The target is a CBS domain-containing protein from Streptomyces.

Target sequence: MTSEVVLAHRTTPFQELVGLLDRHRISGLPVVDHDDKVLGVVSGTDLTRAGTGTLTAGDLMSTPAVTVHPEQAVSDAARVMERHGIERLPVVDEEDRLIGIATRRDLLRVFARTDATIRREVVEGIVVGVLGLPPEAVDVTVGDGMVTLTGRVPRSSDLASAVRSAWKIEGVVGVVNGLTYGDEDAGTRAG

Starting minibinder sequence: SEEEMKQFAERHLKRYQISARELKSMLDNPGNMSKEEYEDYKDIYEMVLAAIKLLQKYLAEQQ

Predicted starting complex, target first:
Amino acid sequence: MTSEVVLAHRTTPFQELVGLLDRHRISGLPVVDHDDKVLGVVSGTDLTRAGTGTLTAGDLMSTPAVTVHPEQAVSDAARVMERHGIERLPVVDEEDRLIGIATRRDLLRVFARTDATIRREVVEGIVVGVLGLPPEAVDVTVGDGMVTLTGRVPRSSDLASAVRSAWKIEGVVGVVNGLTYGDEDAGTRAG
Amino acid sequence: SEEEMKQFAERHLKRYQISARELKSMLDNPGNMSKEEYEDYKDIYEMVLAAIKLLQKYLAEQQ
């Protein structure tokens, strides 16, 4: 998330908007009010359609503004960006005040988690947290975001829960399911 | 660095594409999967598709 944000106000004139986009080499910028609440977004496309004139950001902006909150999942932000064709997505607080901008590069940095971090989340969050098993009950390896789970869990529902939970961890690109289920003492079944 | 991020994106894109095919196959043939499980995997599949598009657009910008 970009910490210093180029922005405009409702009254910002057309010529200044062109200058801001060009000088900062950005495709669009948020338009805010006196309280930093996001009113809309002005894009280079909006400026191209306007041509010449005395228009302002308030006249040219797209409304309502498409925004996200900091706590939203990266995948949700990516869907919003794709659906609306947005390259720079305003990030707002609970009062719709601008606190940052999310770009595709910013979203990718969230995906760029180390394999060690992913592994720790799987062991602590899933094996221990969701399943209630000792950390060593499931052999967990992670390579370039691919999580491999090997071992035995008590029930088939535990296996299903582990696999689904692993997919939901940020940075995971795939899950290799080497789990089995059942009690070793009860492993002898008719059939 | 920008080079490391590009290489990272290329590796992850390839792997996400494989995962998408596997998830689609599972959703097309769910068997005895519960409705709740099916909906969870559908959401995961949509997340994977979004990640693929984000990575593709990022890599296109880097050329």

All structures and binding effects described here are computed rather than measured.

## Mutant 1: position 55

The Leu55Ile replacement leaves predicted affinity essentially unchanged. On the binder's second helix, either isomer rests against target Leu108, so the position of the branch seems to matter little. The starting design remains the running best.

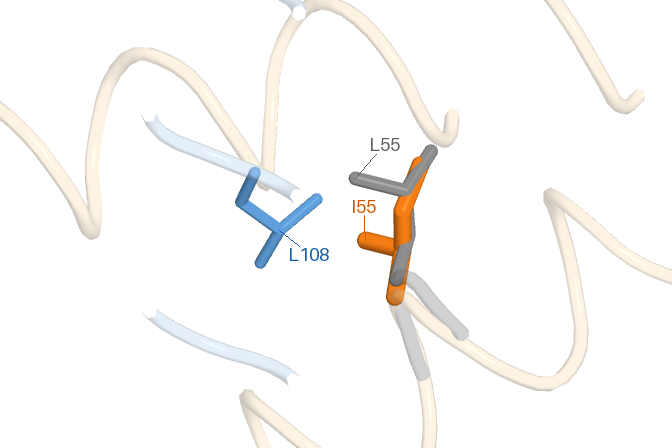
Leu55Ile beside target Leu108, with the old side chain in gray, the new one in orange and the target in blue. Throughout, dashed lines are the polar contacts of just the one model drawn; the discussion ignores those that don't recur across predictions.

## Mutant 2: position 55

For Leu55Met, computed affinity shows no real departure from the running best. Methionine keeps the contact with target Leu108 and extends to Phe111, but the extra reach brings no evident benefit, and leucine stays.

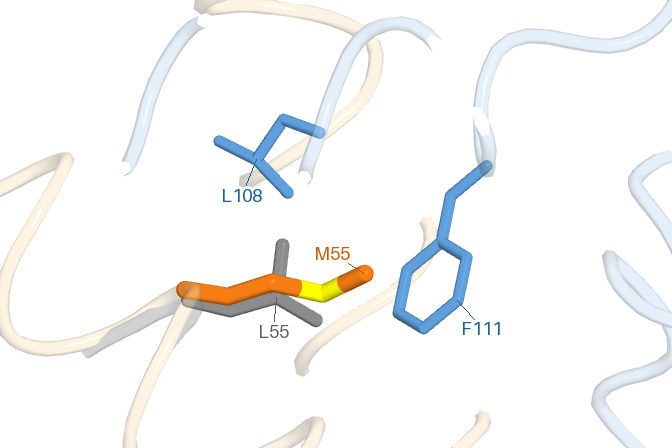
Leu55Met with target Leu108 and Phe111.

## Mutant 3: positions 41, 61 and 62

Tyr41Leu + Glu61Trp + Gln62Trp, all in the second helix, is predicted to strongly disfavor binding. In the running best, Tyr41 lies against target Arg164, Glu61 pairs with target Arg104, and Gln62 just grazes target Arg105. The mutant cannot be placed reliably, so its contacts are unknown. Losing a salt bridge while adding two bulky rings may contribute, but no single replacement can be blamed, and none is kept.

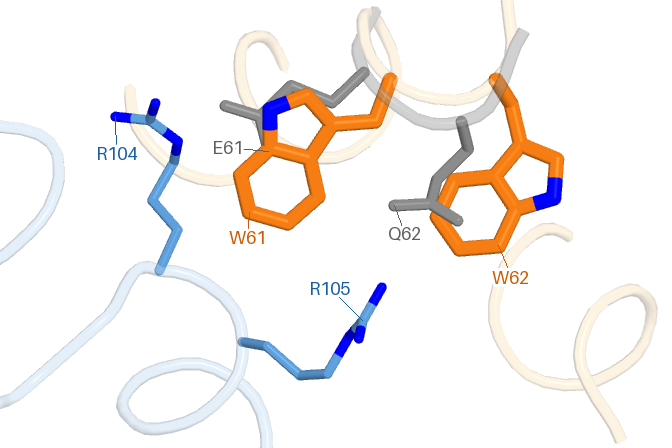
Glu61Trp + Gln62Trp laid onto the earlier design's pose, near target Arg104 and Arg105.

## Mutant 4: position 44

When modelled, Ile44Trp hurts binding badly and is dropped. The isoleucine, on the second helix, sits against target Trp167. An indole may simply be too large for that space, though without a trustworthy pose for the mutant this remains a guess.

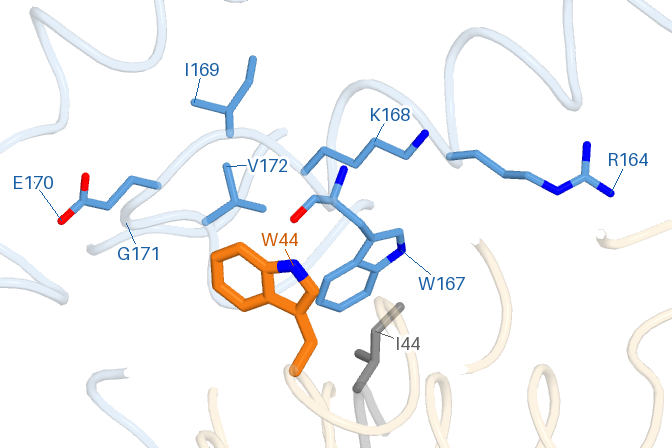
Ile44Trp amid target residues including Arg164, Trp167 and Lys168.

## Mutant 5: position 51

In the calculations, Ala51Trp appears to boost binding greatly. The alanine, on the second helix, reaches only target Phe111, whereas tryptophan spans Val74, Ser75, Ala78, Leu107, Val110 and Phe111. It probably fills a largely hydrophobic pocket that a methyl group leaves vacant. Binder His12 and Tyr16 also settle against target Phe111, and this mutant becomes the running best.

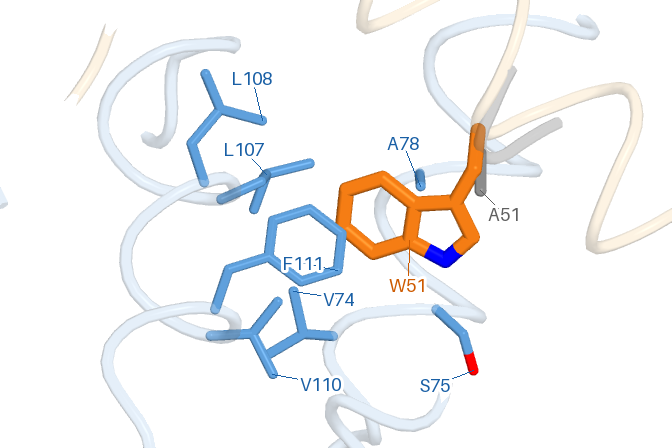
Ala51Trp among target Val74, Ser75, Ala78, Leu107, Leu108, Val110 and Phe111.

## Mutant 6: position 51

Trp51Phe, assessed against the target, gives a loss in predicted affinity. Phenylalanine still meets target Val74, Ser75, Ala78 and Phe111 but falls short of Leu107 and Val110. A single ring seems to fill the pocket less completely, so tryptophan stays.

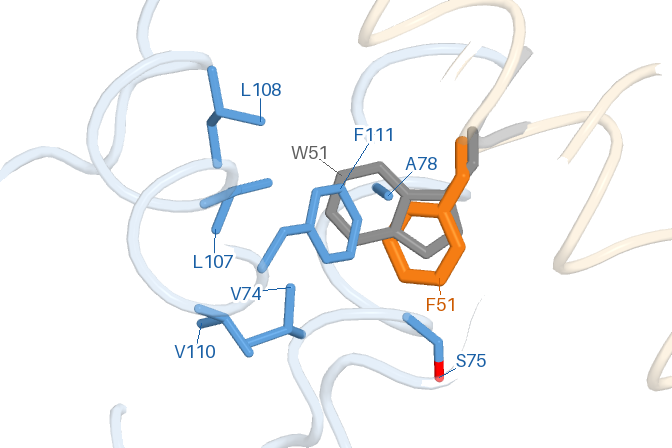
Trp51Phe with target residues including Ala78, Leu107, Val110 and Phe111.

## Mutant 7: positions 2, 19 and 37

The Glu2Asp + Ser19Arg + Glu37Asp mutant severely compromises predicted affinity and is discarded. The shortened acids keep their salt bridges, Asp2 to target Arg105 and Asp37 to target Arg164. On the first helix, Arg19 touches target Trp167 and Val173 but lacks serine's hydrogen bond to the Val173 backbone, and binder Leu23 comes off Trp167. Crowding at position 19 is a plausible cause, although that replacement is never tested alone.

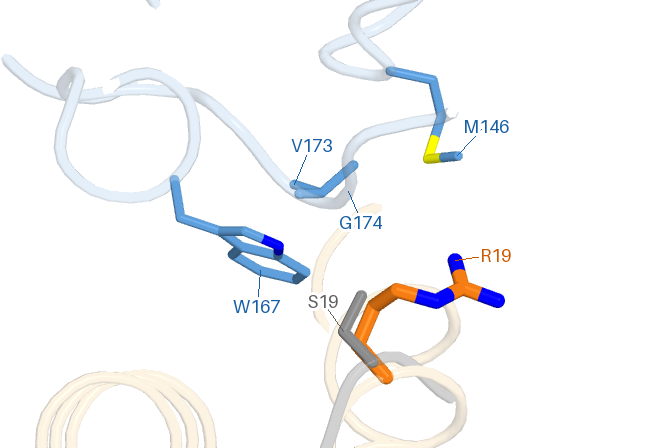
Ser19Arg with target Met146, Trp167, Val173 and Gly174.

## Mutant 8: position 51

With Trp51Ile, computed affinity declines from the running best. Isoleucine holds on to target Val74, Ser75 and Phe111 but gives up Ala78, Leu107 and Val110. Hydrophobicity without the breadth of the indole appears insufficient, and tryptophan is retained.

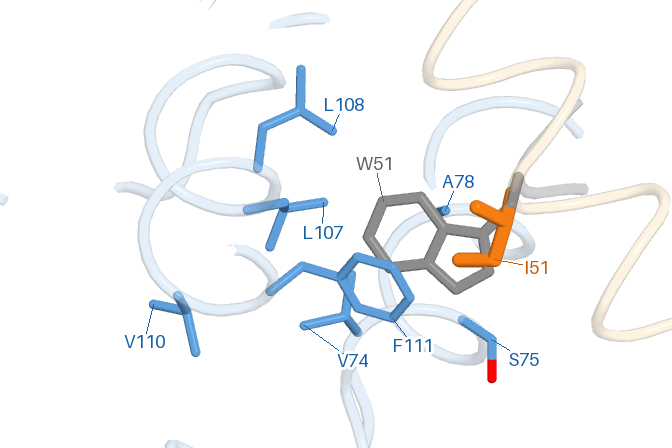
Trp51Ile with target residues including Val74, Ser75, Ala78 and Phe111.

## Mutant 9: positions 8, 15 and 46

Phe8Trp + Arg15Asn + Glu46Asp is predicted to favor binding, and all three replacements enter the running best. On the first helix, Trp8 adds target Leu108 and Ala112 to the Phe111 contact that phenylalanine makes. Asn15 keeps arginine's contact with target Met146, loses Val173 and hydrogen bonds to the Asp144 backbone, as binder His12 now does too. Position 46, on the second helix, has no lasting contact in either form. The first-helix changes are the likelier contributors, but their shares cannot be separated.

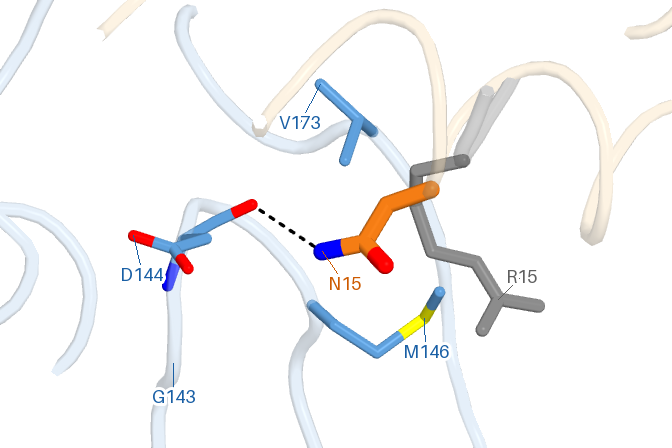
Arg15Asn with target Gly143, Asp144, Met146 and Val173.

## Mutant 10: position 9

Modelling Ala9Trp shows that it helps predicted binding, and it is carried forward. Alanine makes no persistent contact from this first-helix site, while tryptophan covers target Leu108 and Ala112. Burying that nonpolar surface presumably outweighs what its neighbours give up, as binder Met5 leaves Leu108 and binder Trp8 leaves target Phe111. The binder's Asn15 also gains a hydrogen bond to the backbone of target Gly143.

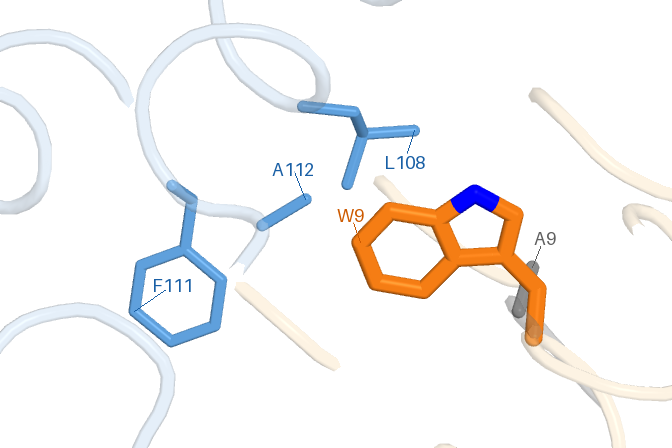
Ala9Trp with target Leu108, Phe111 and Ala112.

## Mutant 11: position 51

By prediction, Trp51Tyr appears to compromise binding and is not adopted. Tyrosine hydrogen bonds to the backbone of target Ser75 and still touches Ala78 and Phe111, but misses tryptophan's contacts with Val74, Leu107 and Leu108. As with phenylalanine and isoleucine, incomplete filling of the pocket is the likely cost.

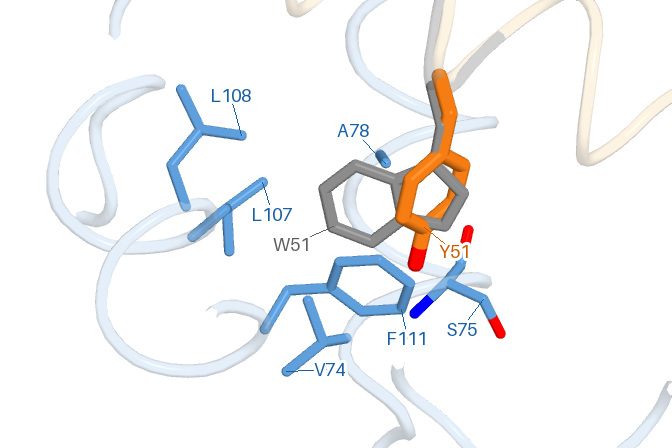
Trp51Tyr with target Val74, Ser75, Ala78, Leu107, Leu108 and Phe111.

## Mutant 12: positions 9, 12 and 23

Trp9Met + His12Asn + Leu23Phe brings a large loss in computed affinity and is set aside. Along the first helix, Met9 keeps target Leu108 but loses Ala112, Asn12 keeps target Val173 but loses Asp144, and Phe23 meets target Trp167 as leucine does. Binder Asn15 also loses its bond to target Gly143. Thinner packing along this helix could explain the result, without singling out one replacement.

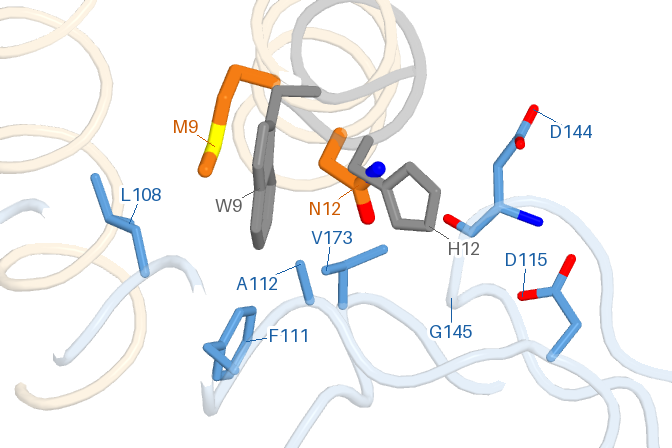
Trp9Met + His12Asn with target residues including Leu108, Ala112, Asp144 and Val173.

## Mutant 13: positions 40, 43 and 53

The Asp40Gln + Asp43Trp + Lys53Arg mutant spares predicted affinity without improving it, so the running best stands. On the second helix, Gln40 exchanges a salt bridge to target Arg164 for a hydrogen bond. Trp43 leans on target Arg79 in place of a salt bridge and a hydrogen bond, and Arg53 touches target Glu82 as lysine does. Either these exposed ion pairs contribute little or the new contacts compensate.

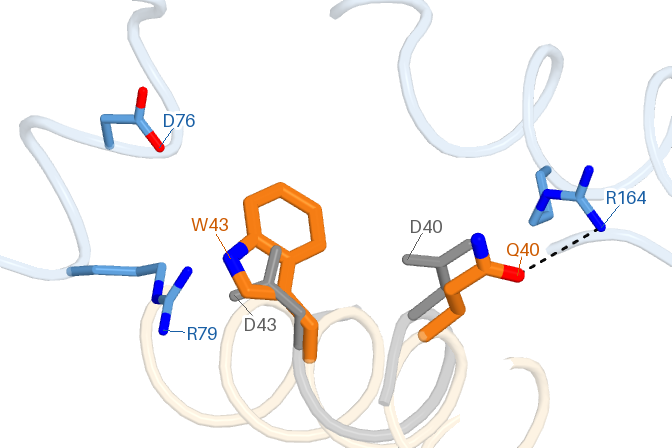
Asp40Gln + Asp43Trp with target Asp76, Arg79 and Arg164.

## Mutant 14: position 11

For Arg11Pro, expected affinity is about level with the running best, which keeps its arginine. Proline still touches target Asp144 but cannot form the salt bridge. It also usually strains a helix, so this tolerance in the first helix is surprising. New contacts from binder Glu2 and Met5 to target Arg105 may offset the cost.

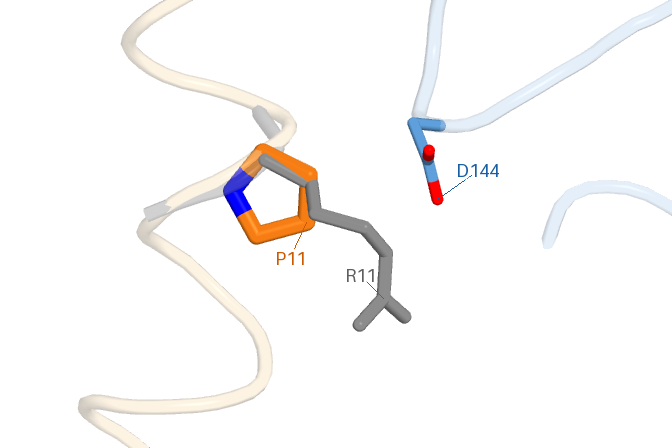
Arg11Pro beside target Asp144.

## Mutant 15: position 47

Met47Glu, in the second helix, has a neutral influence on modelled binding and is not kept. Methionine lies against target Ser75 and Arg79, while glutamate preserves the first contact and forms a salt bridge with the arginine. The price of desolvating a charge, or the loss of binder Trp51's hydrogen bond to Ser75, may cancel any benefit.

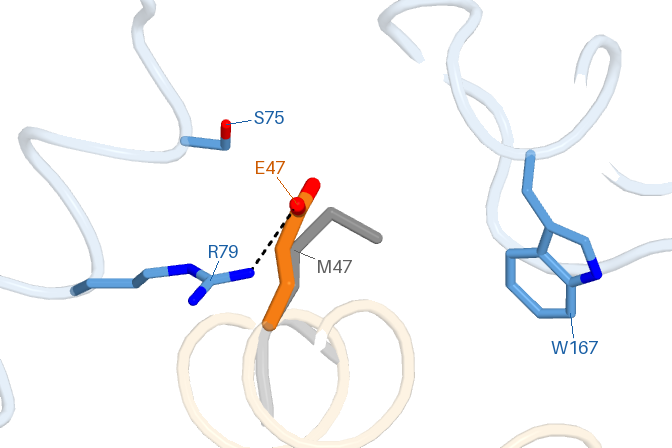
Met47Glu with target Ser75, Arg79 and Trp167.

## Mutant 16: position 15

On evaluation, Asn15Tyr hurts predicted binding, so asparagine stays. Tyrosine rests on target Asp144 and Met146 but forfeits the hydrogen bonds to the Gly143 and Asp144 backbone. A compact amide seems better matched to this stretch of main chain than a large ring.

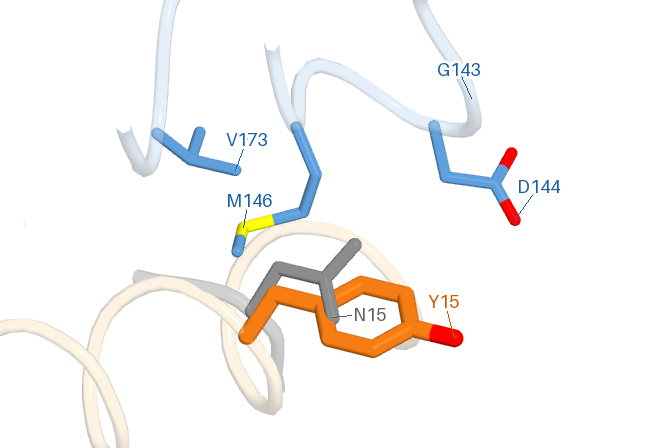
Asn15Tyr with target Gly143, Asp144, Met146 and Val173.

## Mutant 17: positions 8, 15 and 51

In the calculations, Trp8Leu + Asn15Tyr + Trp51Gly appears to weaken binding drastically and is rejected. Leu8 only brushes target Ala112, where tryptophan sits in contact, and Tyr15 again lacks the backbone hydrogen bonds. Gly51 vacates the pocket altogether. The earlier results at positions 15 and 51 make both suspects, while the part played by Leu8 is unresolved.

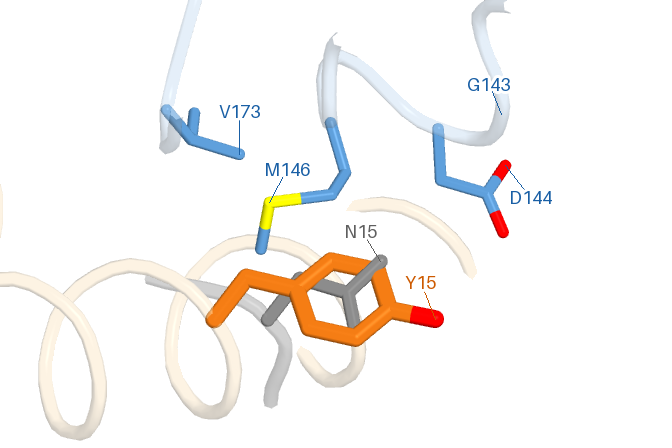
Asn15Tyr in this mutant, with target Gly143, Asp144, Met146 and Val173.

## Mutant 18: position 47

Met47Ile, modelled against the target, gives no appreciable change in affinity. Isoleucine reproduces methionine's contacts with target Ser75 and Arg79, which together with the glutamate result suggests a permissive site. Methionine remains.

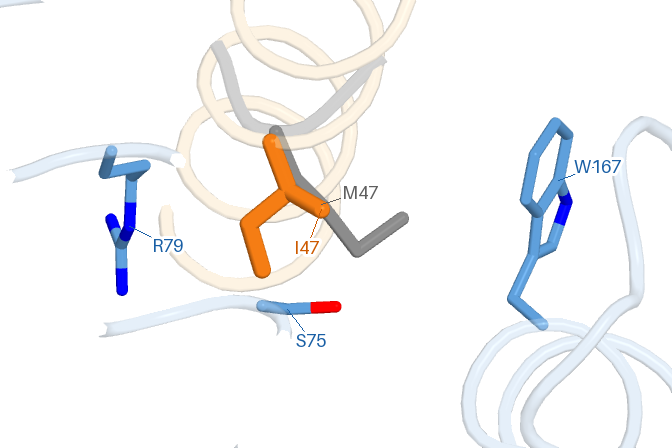
Met47Ile with target Ser75, Arg79 and Trp167.

## What this target wants

The best design overall is mutant 10, which carries Phe8Trp + Ala9Trp + Arg15Asn + Glu46Asp + Ala51Trp. Its interface is modelled with confidence, and it is predicted to bind far better than the starting design.

Final sequence: SEEEMKQWWERHLKNYQISARELKSMLDNPGNMSKEEYEDYKDIYDMVLAWIKLLQKYLAEQQ

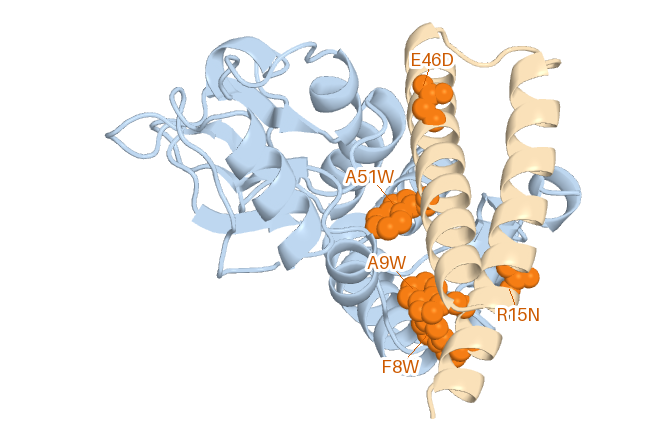
The final complex, with the target in pale blue, the binder in pale orange and the side chains that differ from the start as orange spheres.

Above all, the predictions favor tryptophan at binder position 51, in the pocket lined by target Val74, Ser75, Ala78, Leu107 and Phe111. They also favor tryptophan at 9, over target Leu108 and Ala112. Tryptophan at 8 is compatible with both, though its own contribution is not isolated. At 15, asparagine is preferred to tyrosine, probably because a small polar side chain can bond to the backbone of target Gly143 and Asp144.

Near target Trp167, the predictions favor modest size: isoleucine at binder position 44 and, less certainly, serine at 19. Binder positions 11, 47 and 55 tolerate the replacements tried, and adding or removing a salt bridge at 11 or 47 makes little difference. The changes to avoid are shrinking residue 51, forcing tryptophan into position 44, and trading hydrogen bonds to the target's backbone for bulk.